# Nanobody edits against the zebrafish Miro2 Miro domain

The target, the Miro domain of mitochondrial Rho GTPase 2 from Danio rerio: RTVFLCKVIGPRGTGKTDFLRAFLQRSTERSDRDPGAPSIYAINTVSIANQDKYLILEEVDVETEFLKAADAACDVACLMYDVSDPDSFNYCASIYKQHYMDSGIPCVVLGSKADLVEVKQHHGMSPSEFCYKHRLPSPLHFSALLTHTHTHIYSKLTWAAMY

The starting binder, a nanobody numbered sequentially rather than by an antibody scheme: ELQLVESGGGLVQAGGSLTVSCAASGRTSGILLMGWSRQAPGKERELVAVINIGGGTQYADTVKGRFTISRDNAKNTLYLQMNSLKPEDTAMYYCAAIVYRGGPELYWGQGTQVTVSG

This is the structural model for those sequences.
Amino acid sequence: RTVFLCKVIGPRGTGKTDFLRAFLQRSTERSDRDPGAPSIYAINTVSIANQDKYLILEEVDVETEFLKAADAACDVACLMYDVSDPDSFNYCASIYKQHYMDSGIPCVVLGSKADLVEVKQHHGMSPSEFCYKHRLPSPLHFSALLTHTHTHIYSKLTWAAMY
Amino acid sequence: ELQLVESGGGLVQAGGSLTVSCAASGRTSGILLMGWSRQAPGKERELVAVINIGGGTQYADTVKGRFTISRDNAKNTLYLQMNSLKPEDTAMYYCAAIVYRGGPELYWGQGTQVTVSG
């Protein structure tokens, strides 16, 4: 397989759109003043074992009470919380339990705004403890300002989608 | 089976313009993304422009501001308008489609040659 779909799921305001923009541009440059509607898809190549794969990131709006099964279907789910927002991880944990825990779909937890001070999440388990309990990879961290880690994140998502 | 057929390639002088087209036929349902890639001699294939089902577009930095991707859904035809062409735009241009049927599947056309003389 040469193309994989990653759905990026998390509360509004966690930085899903910025994550897609960073992947699309592969740069720190941001268009914060662009009023145009952003694409909910970003596609780029990711090199895995010296072979180019195509990764598609799809931004999912989760303001509805639940996702339908068709809305959850993907090769890998990226569950995004904001490290500076103590209520953001609880939504990720709920989405995981409702749609992914028994699905066979790989999940990766991603803490956004990693340049800010991380606060304790109001979920009863830290993101790290949650990932350990559910046999998920340790949480990754994203910031538009920490560009040296971006390739690692994309590689981890693609690797998870493949296996 | 989805088939993609490119046309409109040719020889053009630097600074000129050219439009390439891609006709999609066969089973066209489930197309999530369509786009253009190009491959110059001795180089790896490069993603040039993408348009998704919602109309959002994406461009490589090397063509941004000069190239425009568009799609006519009624004709199942994808276009790439190329303006201000440079010799480094010389390549085989490939149409691509990603179809979602239980997972994403990538389809390629056979390509159309664009040659920009300086």

The site centres on target strands carrying Val3, Leu5, Tyr41, Ile43, Tyr54 and Ile56, a largely hydrophobic surface bordered by the loop residues Arg1 and Asp75. The binder's CDR2 lies against target Tyr41 and Ile43, and its CDR3 against target Val3 to Leu5. Every structure and binding outcome here is computed, not measured. Each trial edits the incumbent, the best design so far, and is compared with it.

Trial 1. Q: What do N52S in CDR2 and P104R in CDR3 do together?
A: Predicted binding is greatly reduced, and both are dropped. In the incumbent, binder Asn52 hydrogen-bonds to target Ser39 and touches Tyr41, while binder Pro104 rests on target Val3, Phe4 and Leu5. The variant cannot be placed reliably, so its contacts are unknown and neither edit can be singled out.

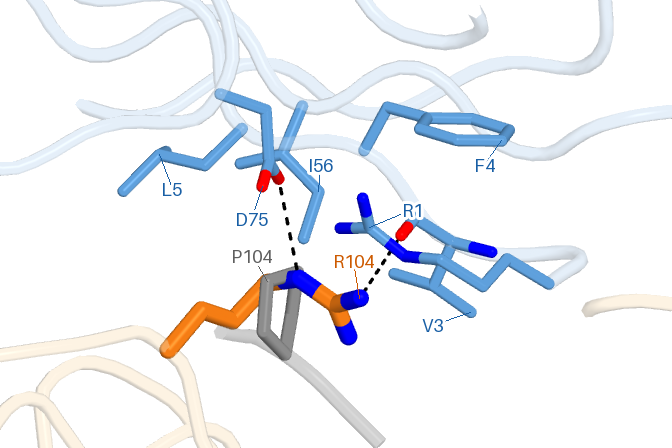
P104R near target Val3, Phe4, Leu5 and Asp75, with the old side chain gray, the new one orange and target residues blue. In every panel, a dashed line is a polar contact in that particular model; the description keeps to bonds found in a majority of the models.

Trial 2. Q: How does G103T in CDR3 fare?
A: Predicted binding is essentially unchanged, so the incumbent stays. Binder Gly103 has no steady partner, whereas threonine hydrogen-bonds to target Arg1. Neither this bond nor the new contacts elsewhere bring a clear benefit.

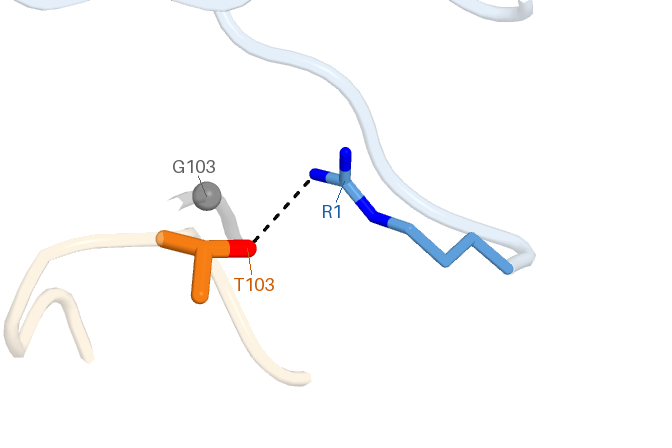
G103T beside target Arg1.

Trial 3. Q: What follows from N52D in CDR2?
A: The design is predicted to bind better and becomes the incumbent. The binder's new aspartate still lies against target Tyr41 but lacks asparagine's hydrogen bond to target Ser39, and binder Gln58 loses its packing against target Ile43. These contacts do not explain the gain.

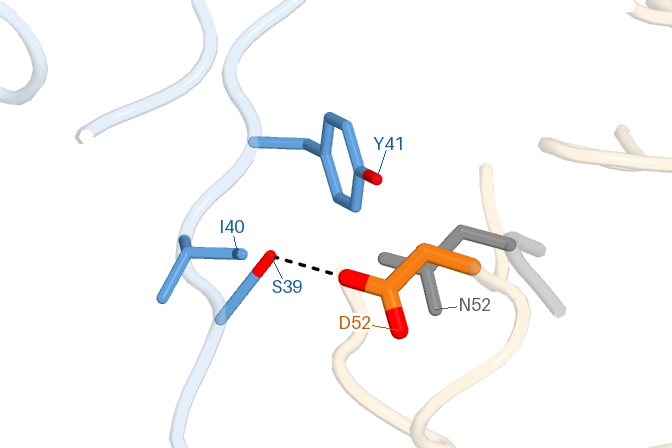
N52D with target Ser39, Ile40 and Tyr41.

Trial 4. Q: What about G56Y in CDR2 with L106V in CDR3?
A: Computed binding goes down sharply, and neither is kept. Binder Gly56 has no steady contact, while binder Leu106 covers target Val3 and Tyr54. Tyrosine might crowd the interface, or the shorter valine might cover less, but there is no trustworthy model of the variant to decide.

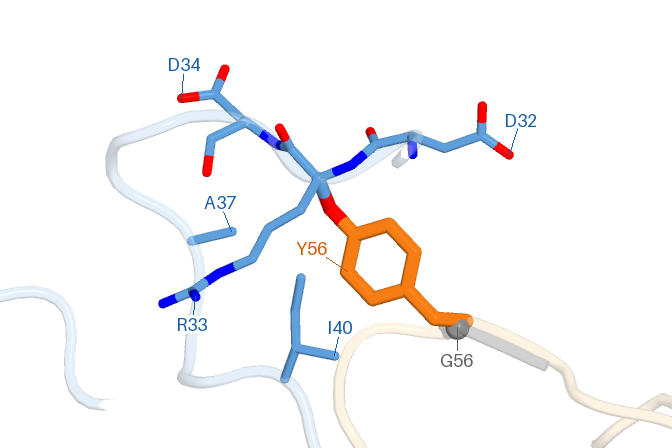
G56Y, with the old binder laid onto the new pose, near target Asp32, Arg33, Asp34, Ala37 and Ile40.

Trial 5. Q: What happens with G103E in CDR3?
A: Computed binding stays about level, and the incumbent remains. Binder Gly103 only grazes target Arg1, whereas glutamate lies against it and forms a salt bridge. The binder also shifts and gains contacts with target Glu29 and Ile40. As with threonine, engaging this arginine seems to be worth little.

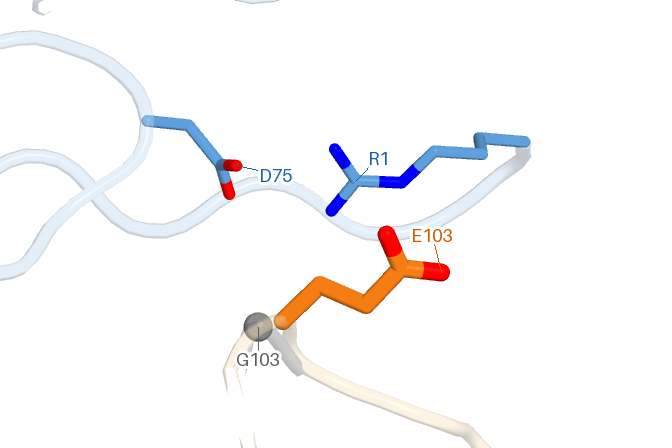
G103E with target Arg1 and Asp75.

Trial 6. Q: How do G103T and P104S, neighbours in CDR3, fare?
A: The pair is predicted to stabilize the complex, and both carry forward. Binder Ser104 keeps proline's contact with target Val3 but trades packing against Phe4 and Leu5 for hydrogen bonds to the target's Leu5 backbone and Asp75. Binder Thr103 merely brushes target Asp75, while binder Leu32, Ile53 and Tyr100 gain contacts. Since G103T alone makes little difference in trial 2, serine is the likelier cause, perhaps because it can donate hydrogen bonds and proline cannot.

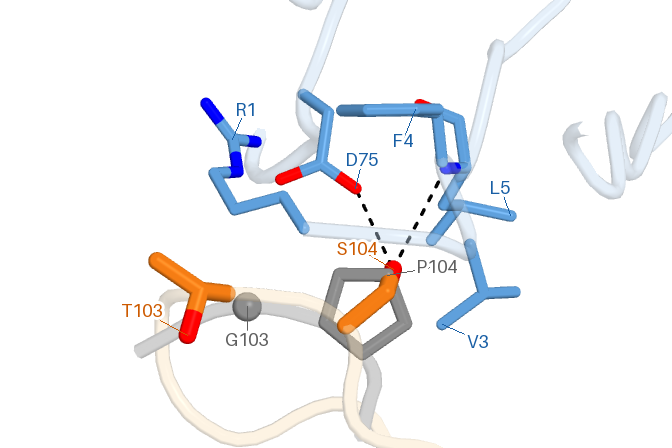
P104S and G103T with target Arg1, Val3, Phe4, Leu5 and Asp75.

Trial 7. Q: What does D52F in CDR2 do?
A: Predicted binding is slightly improved, and the edit is kept. The binder's aspartate touches only target Tyr41, whereas phenylalanine spans Tyr41, Ala42 and Ile43. A broad nonpolar ring plausibly suits this strand, though binder Leu33 loses its contacts there.

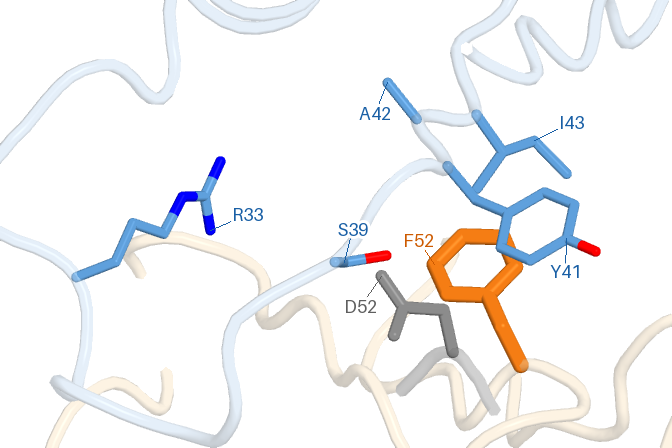
D52F with target Tyr41, Ala42 and Ile43.

Trial 8. Q: What comes of G56S in CDR2 with S104P in CDR3?
A: This variant is predicted to bind worse and is set aside. Binder Ser56 settles against target Ser39, which glycine only skims. Binder Pro104 touches target Val3 and Phe4 but gives up serine's hydrogen bonds, and the binder shifts. The lost bonds may matter, but the two edits are not separated.

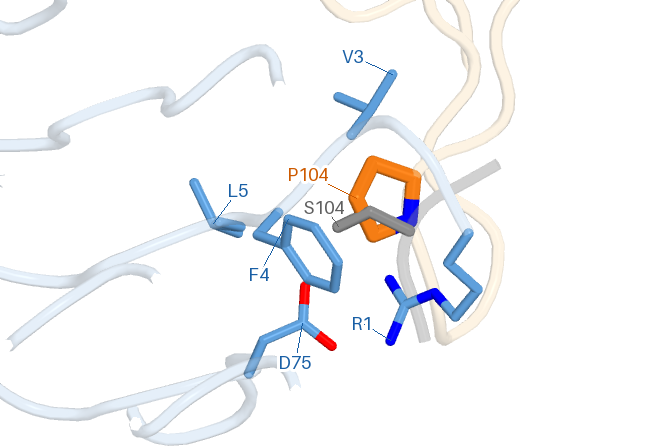
S104P with target Val3, Phe4, Leu5 and Asp75.

Trial 9. Q: What is the effect of Y100I and T103R in CDR3?
A: They are predicted to destabilize the complex, so the incumbent stays. Binder Tyr100 lies against target Leu5, Ala73 and Cys74 and hydrogen-bonds to the Cys74 backbone, while isoleucine holds none of these. Binder Arg103 scarcely reaches target Arg1, against which threonine rests. The lost tyrosine contacts are a plausible cause, though repulsion between the arginines could contribute.

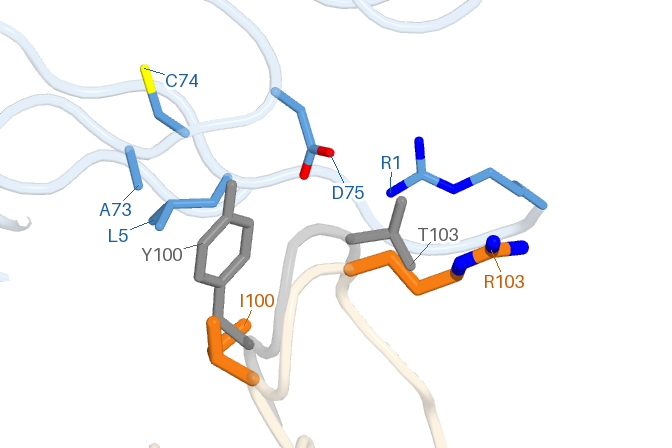
Y100I and T103R with target Arg1, Leu5, Ala73 and Cys74.

Trial 10. Q: And Y100R with S104P, also in CDR3?
A: Predicted binding is about the same, and neither is adopted. Binder Arg100 keeps tyrosine's contact with target Leu5 and hydrogen-bonds to the backbone of Ala73 instead of Cys74, despite the like charge of target Lys7 nearby. Binder Pro104 exchanges serine's hydrogen bonds for packing along target Val3 to Leu5. Serine therefore appears dispensable in this combination.

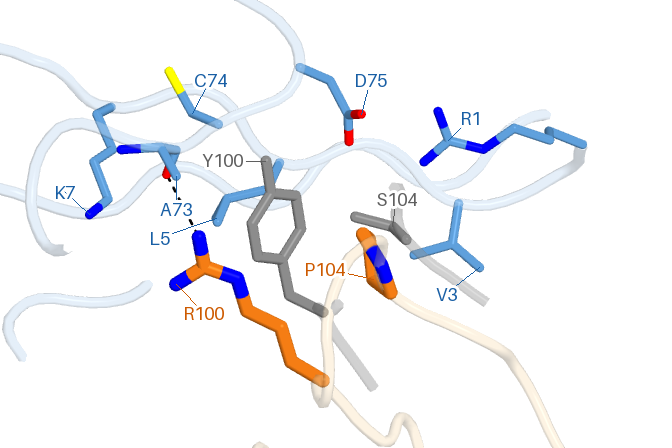
S104P and Y100R with target Val3, Leu5, Lys7, Ala73 and Asp75.

Trial 11. Q: How does I98V in CDR3 fare?
A: Computed binding hardly moves, and the incumbent stands. Binder Val98 touches target Val3 and Ile56 just as isoleucine does, suggesting that the extra carbon is not needed.

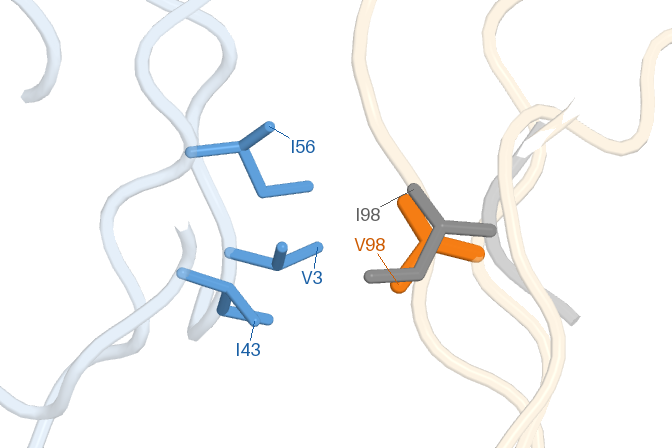
I98V with target Val3, Ile43 and Ile56.

Trial 12. Q: What do Q58I in CDR2 and S104W in CDR3 do?
A: The design is predicted to bind far worse and is discarded. Binder Ile58 still touches target Leu24 and adds Ala42, but loses glutamine's packing and backbone hydrogen bond with target Ile43. Binder Trp104 meets target Val3 and Leu5 without serine's hydrogen bonds, and the binder shifts. Lost polar contacts or tryptophan's bulk could be responsible.

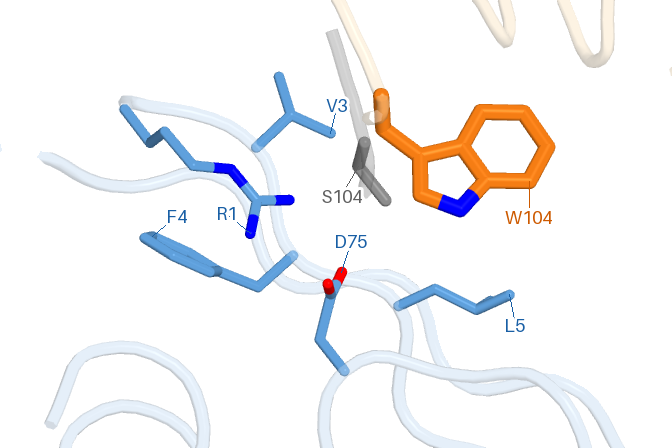
S104W with target Val3, Phe4, Leu5 and Asp75.

Trial 13. Q: What happens with L32M in CDR1?
A: Predicted binding is effectively unchanged, so leucine stays. Both binder side chains contact target Leu5, Tyr41 and Ile56, a patch that seems to accept either of these similarly sized hydrophobic residues.

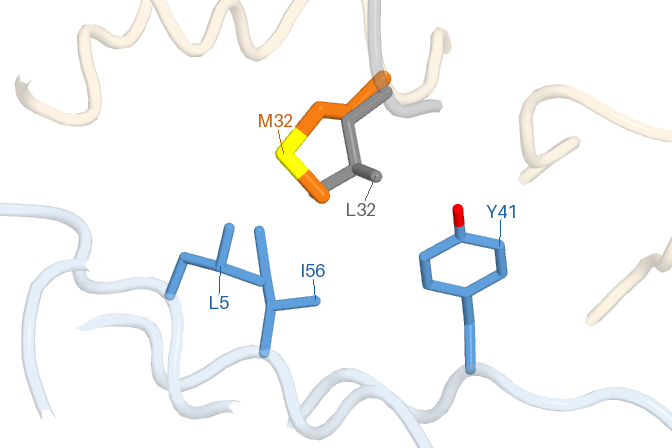
L32M with target Leu5, Tyr41 and Ile56.

Trial 14. Q: What about G54N in CDR2 with I98V in CDR3?
A: Computed binding goes up slightly, and both are kept. Binder Asn54 leans on target Tyr41, where glycine has no steady contact, and binder Val98 retains target Val3 and Ile56. Because I98V alone is neutral in trial 11, the small gain probably comes from asparagine.

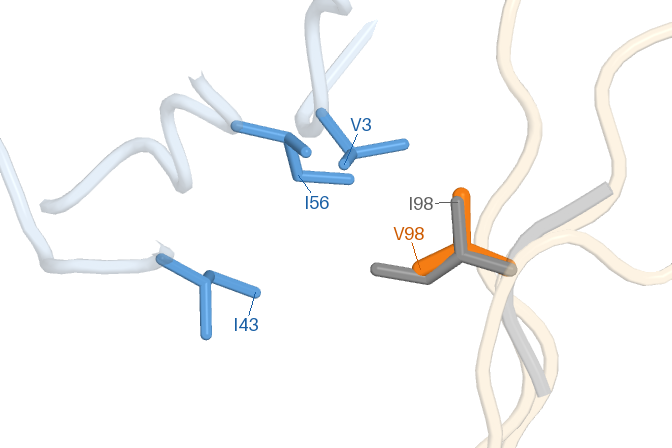
I98V beside target Val3, Ile43 and Ile56.

The best design overall comes from trial 14. It differs from the start by N52F, G54N, I98V, G103T and P104S, has a confidently modelled interface, and is predicted to bind far better than the start.

Its sequence: ELQLVESGGGLVQAGGSLTVSCAASGRTSGILLMGWSRQAPGKERELVAVIFINGGTQYADTVKGRFTISRDNAKNTLYLQMNSLKPEDTAMYYCAAVVYRGTSELYWGQGTQVTVSG

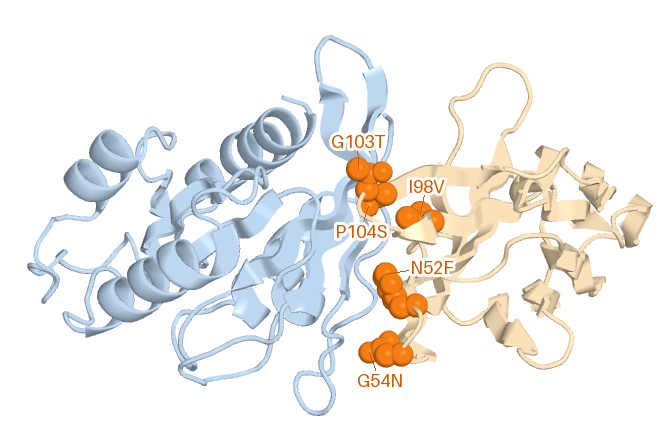
The whole final complex, with the target pale blue, the binder pale orange and side chains that differ from the start as orange spheres.

The predictions favor hydrophobic cover for the target's strands. Binder Phe52 spans target Tyr41 to Ile43, with binder Ile53 and Asn54 also against Tyr41, and binder Leu47 and Val50 against Ile43. Binder Leu106 and Trp108 cover target Tyr54. Beside target Ile56, binder position 32 accepts leucine or methionine, and position 98 isoleucine or valine.

Around that core they favor hydrogen bonding: binder Gln58 to the target Ile43 backbone, a small polar serine at binder position 104 to target Asp75, and a long side chain such as tyrosine at binder position 100 that reaches both target Leu5 and the backbone near Cys74. Pairing binder position 103 with target Arg1 brings no clear predicted gain. The changes to avoid are known only from paired edits, and chiefly involve bulky residues at binder positions 56 or 104, isoleucine at 58 or 100, and a shorter side chain at 106.